Designing a nanobody against a DUF1450 protein

A helix glutamine sits at the heart of this site on the target, a DUF1450 domain-containing protein from Geobacteraceae. The binder, a nanobody, both presses against it and hydrogen bonds to it. All structures and binding outcomes here are computed, and none is measured in a laboratory.

Target sequence: MKIRFCQHNQGSGLFTQKLLAQYPDLDIKLKKCAKKCKICKQQPFAVVDKQLVMAADGDALYGQLLVLIDQKNS

Starting nanobody: QVQLVESGGGLVQAGDSLRLACAASGITLSRVINGWFRQAPGKEREYIARISSNGRSTYYADSVKGRYTISRDNAKNTAYLQMNSLKPEDTANYYCAAFDGIPAEGYDIYLSYWGQGTQVTVSS

Numbering is sequential along each chain and follows no antibody scheme. The glutamine is target Q64. The nanobody's CDR3 loop covers it and pairs, backbone to backbone, with a target strand at L52 and M54. Framework residues F37, Y47 and W114 lie along the helix, and binder E44 and R50 form salt bridges with target K18 and D70, respectively. Each variant is built from and compared with the working design, the best so far.

We begin with F99I in CDR3, where phenylalanine rests on target Q64 and V67. Compared with the working design, the variant shows essentially no change in predicted affinity. Isoleucine reaches the same residues, so a ring appears dispensable here. F99 stays.

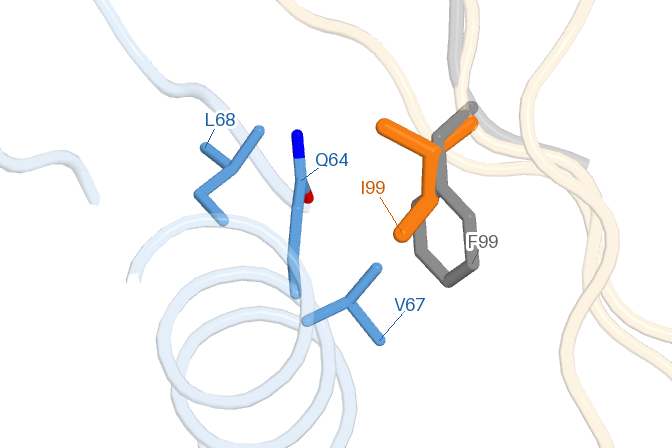
F99I is shown with the old side chain in gray, the new one in orange, and target Q64, V67 and L68 in blue. Dashes in these pictures mark polar contacts in a single prediction; only those that persist from model to model count as bonds in the text.

Y110F removes the hydroxyl from a CDR3 tyrosine that lies against target V53, Q64 and L68 and hydrogen bonds through its backbone to L52, M54 and Q64. Predicted affinity increases. Phenylalanine keeps those contacts and adds target Q51, while binder I33 gains target V67. This partly nonpolar patch probably favors a ring with no hydroxyl to desolvate. Y110F is carried forward.

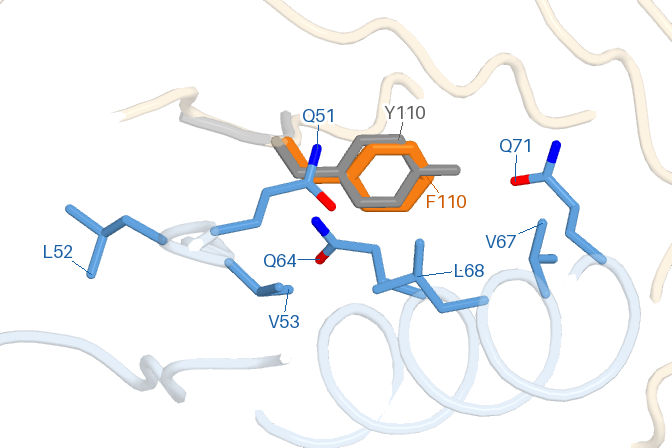
Y110F is shown among target Q51, V53, Q64 and L68.

L29F/D108P/I109V alters CDR1 and CDR3. L29 has no lasting target contact, D108 pairs its backbone with target L52, and I109 grazes Q51, L52 and M54. The predicted effect on binding is a large reduction, and no reliable bound arrangement emerges. Proline lacks an amide hydrogen and may disrupt strand pairing, but its effect is not isolated. None is kept.

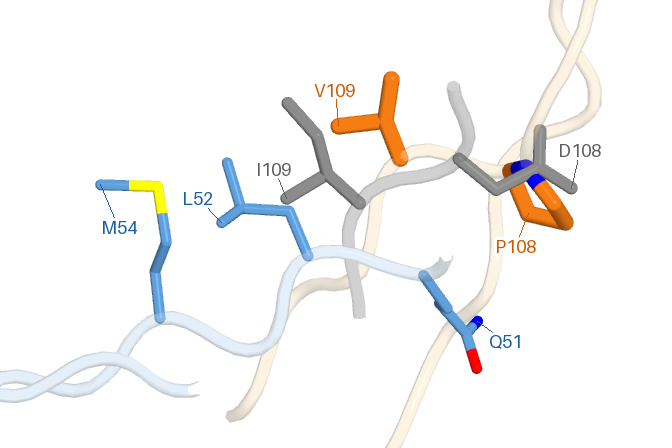
D108P and I109V are overlaid on the earlier design's pose, beside target Q51, L52 and M54.

Y59R replaces a CDR2 tyrosine that leans on target D70. The modelled interface is likely worse than that of the working design. Arginine keeps the contact and adds a salt bridge to D70. Binder R50 already pairs with that carboxylate, so more positive charge may crowd the spot. Y59 stays.

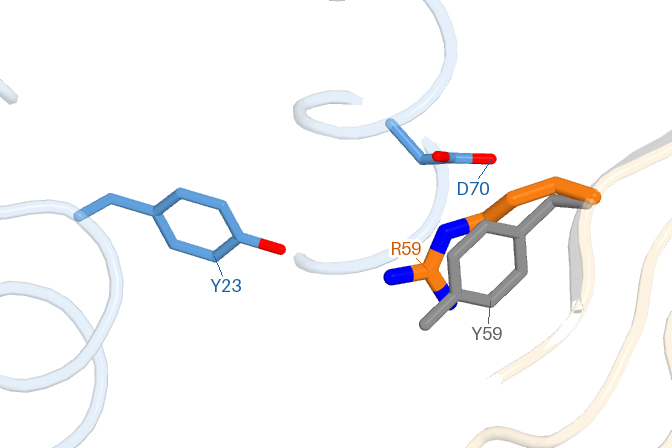
Y59R is shown with target Y23 and D70.

I109A shortens the CDR3 side chain that brushes target Q51, L52 and M54. The result is predicted to be a much looser binder, which cannot be placed on the target with confidence. Such light contacts hardly explain the loss, so isoleucine may also help shape the loop. I109 stays.

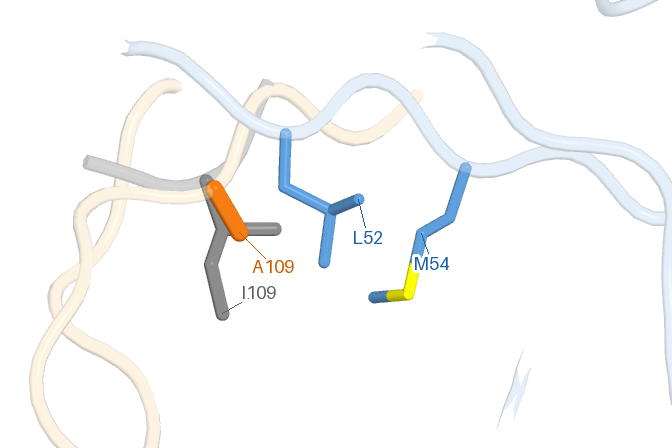
I109A is shown beside target L52 and M54.

I109V trims the same lightly touching isoleucine by just one carbon. This renders the binder neither more nor less potent in the prediction. Valine settles against target M54 and retains the beta branching that suits an extended strand, which may explain the tolerance. The working design is unchanged.

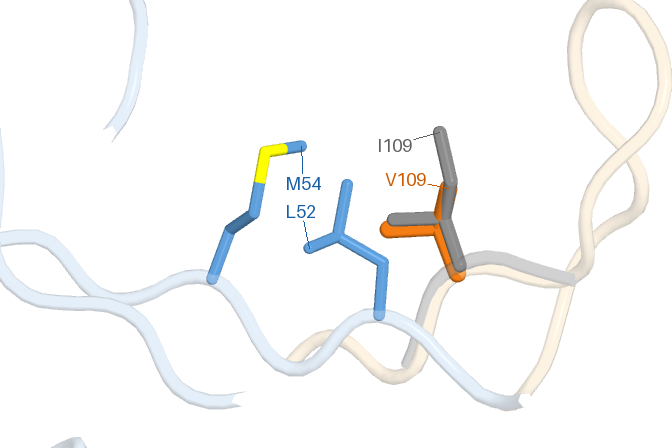
I109V is shown beside target L52 and M54.

S112N enlarges a CDR3 serine that touches and hydrogen bonds to target Q64. Relative to the working design, the variant shows a large loss of predicted affinity and has no dependable binding mode. Asparagine can also hydrogen bond, so bulk is the likelier problem. S112 stays.

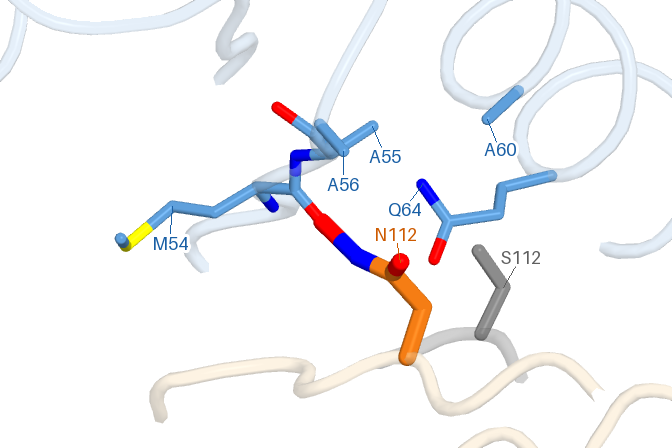
S112N is shown near target M54, A60 and Q64.

G101T/P103I/D108E lies wholly in CDR3. G101 and P103 make no sustained target contact, while D108 pairs with the backbone of target L52. Predicted affinity increases greatly. T101 gains a hydrogen bond to target Q51, E108 preserves the backbone pairing, and I103 still has no regular partner. The new bond or an altered loop shape could contribute, but no single mutation can be credited. All three enter the working design.

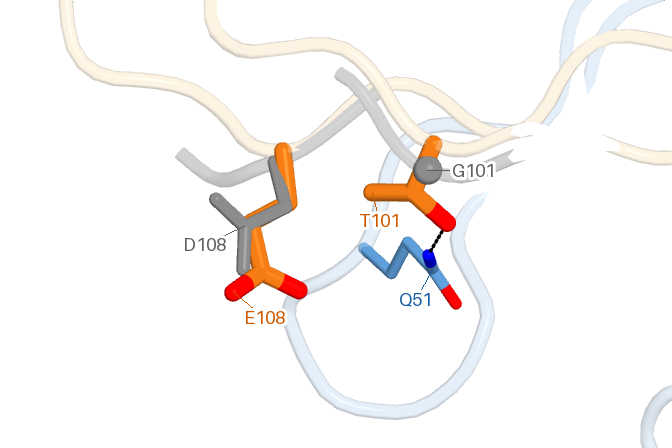
D108E and G101T are shown with target Q51.

I33V/R50K/S112V changes every CDR. I33 contacts target V67 and Q71, R50 has its salt bridge to D70 and a hydrogen bond to S74, and S112 bonds to Q64. The computed effect on binding is a steep reduction, leaving the position on the target uncertain. Shorter reach at 33 and 50, or crowding at 112, could be responsible. The set is dropped.

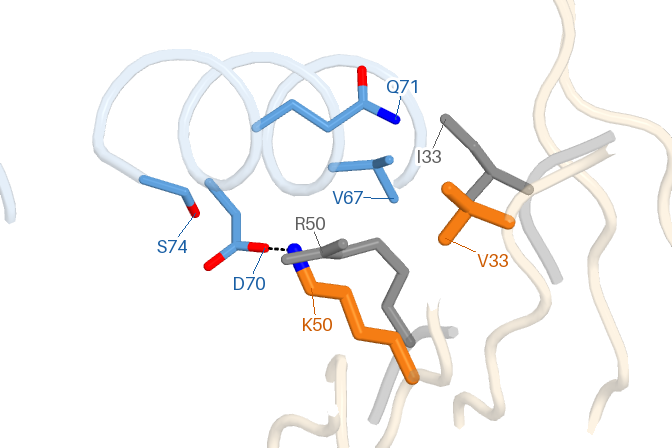
R50K and I33V are shown with target V67, D70, Q71 and S74.

F110L removes the ring lying against target Q51, V53, Q64 and L68. The modelled interface is likely far worse than the working design's. Leucine touches the same residues, but the backbone hydrogen bond to target M54 disappears. A flat ring probably fills the space between strand and helix better. F110 stays.

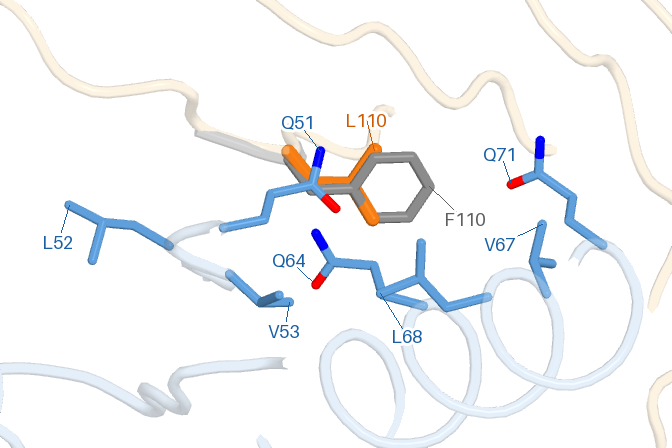
F110L is shown among target Q51, V53, Q64 and L68.

Y59F/T101I/I109T changes the tyrosine on target D70, the threonine bonded to Q51, and the isoleucine that by now rests on L52 and M54. This variant is expected to bind far more loosely, and it yields no trustworthy complex. It removes hydroxyls beside polar partners and adds one beside nonpolar partners, any of which might hurt. None is retained.

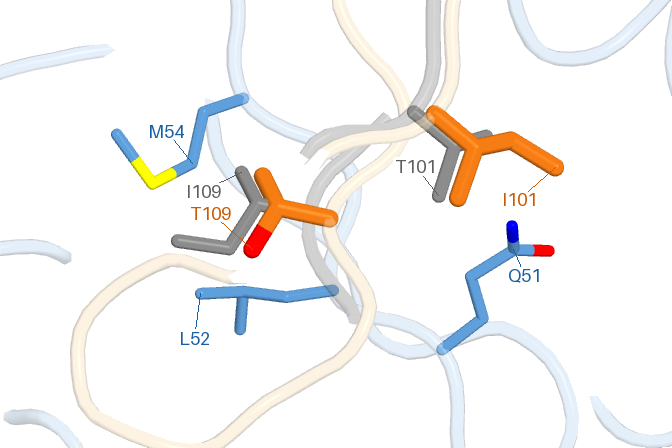
I109T and T101I are shown with target Q51, L52 and M54.

I109L moves the branch point of the side chain lying on target L52 and M54. It renders the binder much less potent in the prediction. Leucine meets the same residues, so the contacts do not explain the loss, though the tolerance of valine suggests that beta branching matters. I109 stays.

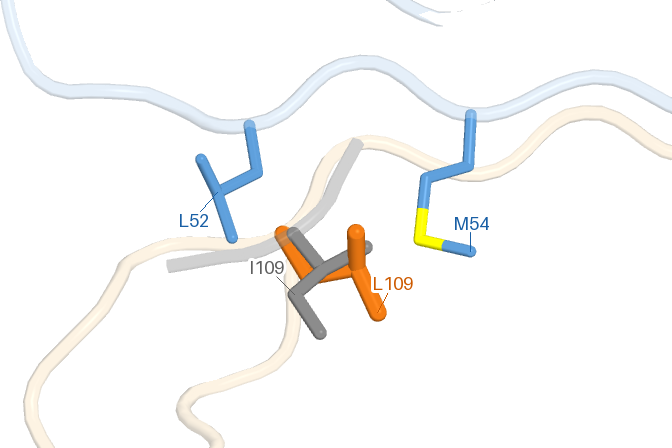
I109L is shown beside target L52 and M54.

F99L replaces the ring on target Q64 and V67. Against the working design, the variant shows a large loss of computed affinity and finds no convincing placement. Since isoleucine is tolerated in the starting design, side-chain shape may matter more than hydrophobicity alone. F99 stays.

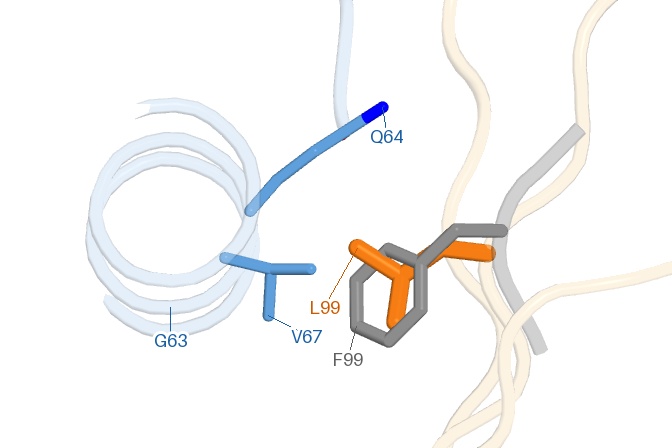
F99L is shown with target G63, Q64 and V67.

S112G deletes the side chain that hydrogen bonds to target Q64. Predicted affinity is roughly maintained. Glycine only skims Q64, and binder F110 loses its backbone bond to target M54. Small size therefore seems more important at 112 than the hydroxyl. The working design keeps serine.

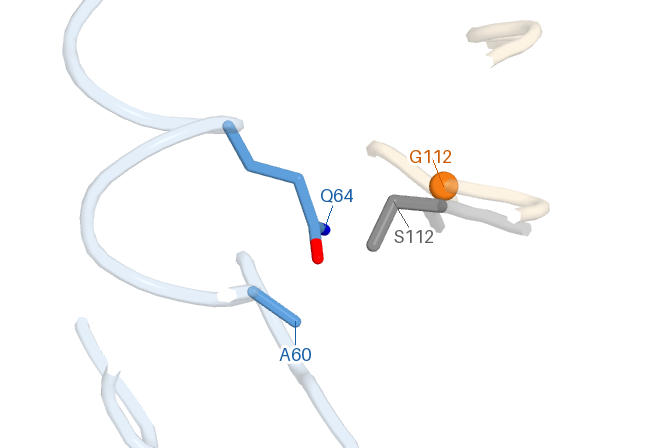
S112G is shown near target A60 and Q64.

S112T adds a methyl group to that serine beside target Q64. The expected effect on binding is a severe reduction, with no well-defined complex. Threonine still offers a hydroxyl, so the likely cause is again lack of room against the helix. The mutation is discarded.

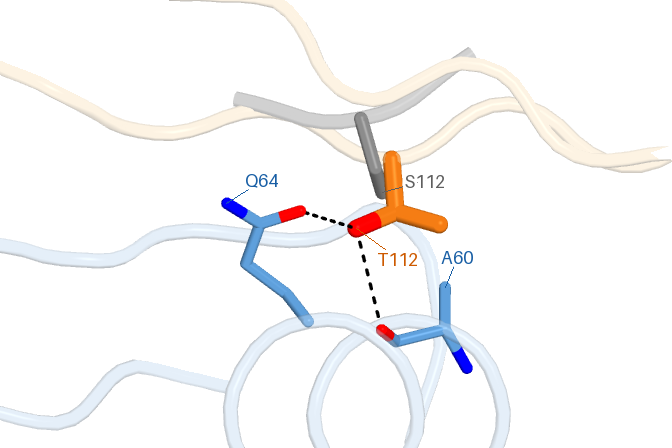
S112T is shown near target A60 and Q64.

Y107W enlarges a CDR3 aromatic that currently contacts target K36 and L52. The modelled interface is likely better than that of the working design. Tryptophan holds both contacts and also reaches target K35, probably because its broader ring can cover more of the lysines' hydrocarbon stems. Y107W is carried forward.

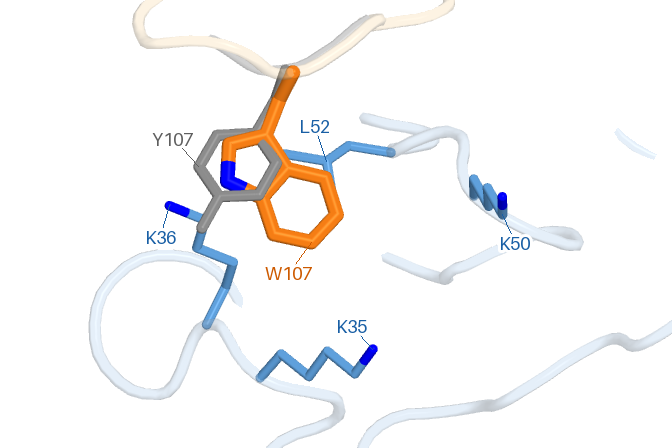
Y107W is shown with target K35, K36, K50 and L52.

D100A removes a CDR3 charge that has no persistent target partner. The result is predicted to bind about as tightly as the working design. Alanine does not engage the target either, which plausibly explains the indifference. D100 stays.

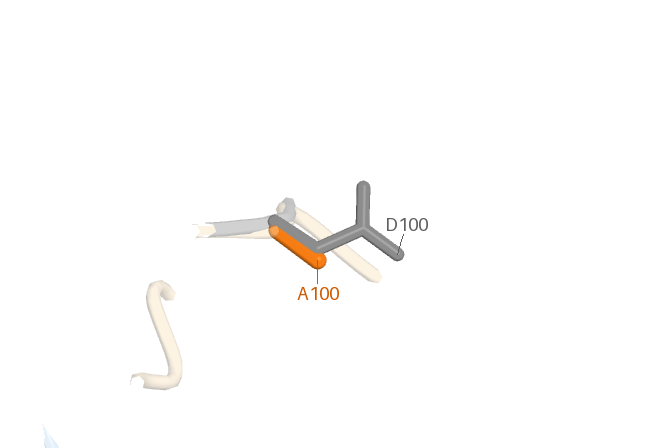
D100A is shown with no target residue near enough to draw.

I109A, now in the loop carrying T101, I103, W107 and E108, cuts back the side chain on target L52 and M54. It renders the binder less potent in the prediction. Alanine only grazes those residues, suggesting a loss of nonpolar packing, though the penalty is milder than in the earlier loop. I109 stays.

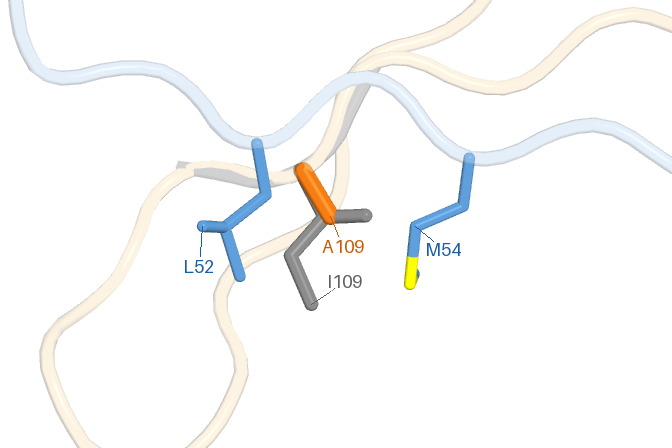
I109A is shown beside target L52 and M54.

The best design overall carries G101T/P103I/Y107W/D108E/Y110F. Its interface is modelled with confidence, and it is predicted to bind far better than the starting nanobody.

Final sequence: QVQLVESGGGLVQAGDSLRLACAASGITLSRVINGWFRQAPGKEREYIARISSNGRSTYYADSVKGRYTISRDNAKNTAYLQMNSLKPEDTANYYCAAFDTIIAEGWEIFLSYWGQGTQVTVSS

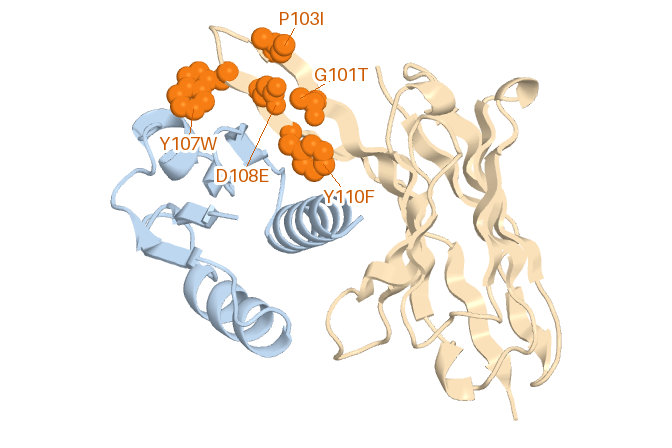
The whole final complex is shown with the target in pale blue, the binder in pale orange, and side chains that differ from the start as orange spheres.

For this target, the predictions favor a CDR3 whose backbone at 108 and 110 pairs with the target strand at L52 and M54. They favor phenylalanine at 110 between strand and helix, a nonpolar beta-branched residue at 109, and tryptophan at 107 against target K35 and K36. Beside target Q64, they accept serine or glycine at 112 and phenylalanine or isoleucine at 99. Binder T101, I103 and E108 are favored as a set, with T101 bonding to target Q51.

Along the helix, the best design keeps nonpolar I33, aromatic F37, Y47, Y59 and W114, and the R50 salt bridge to target D70, although among these only Y59 is tested alone. The predictions disfavor anything larger than serine at 112, alanine at 109, arginine at 59, and leucine at 99, 109 or 110, however conservative that exchange may look.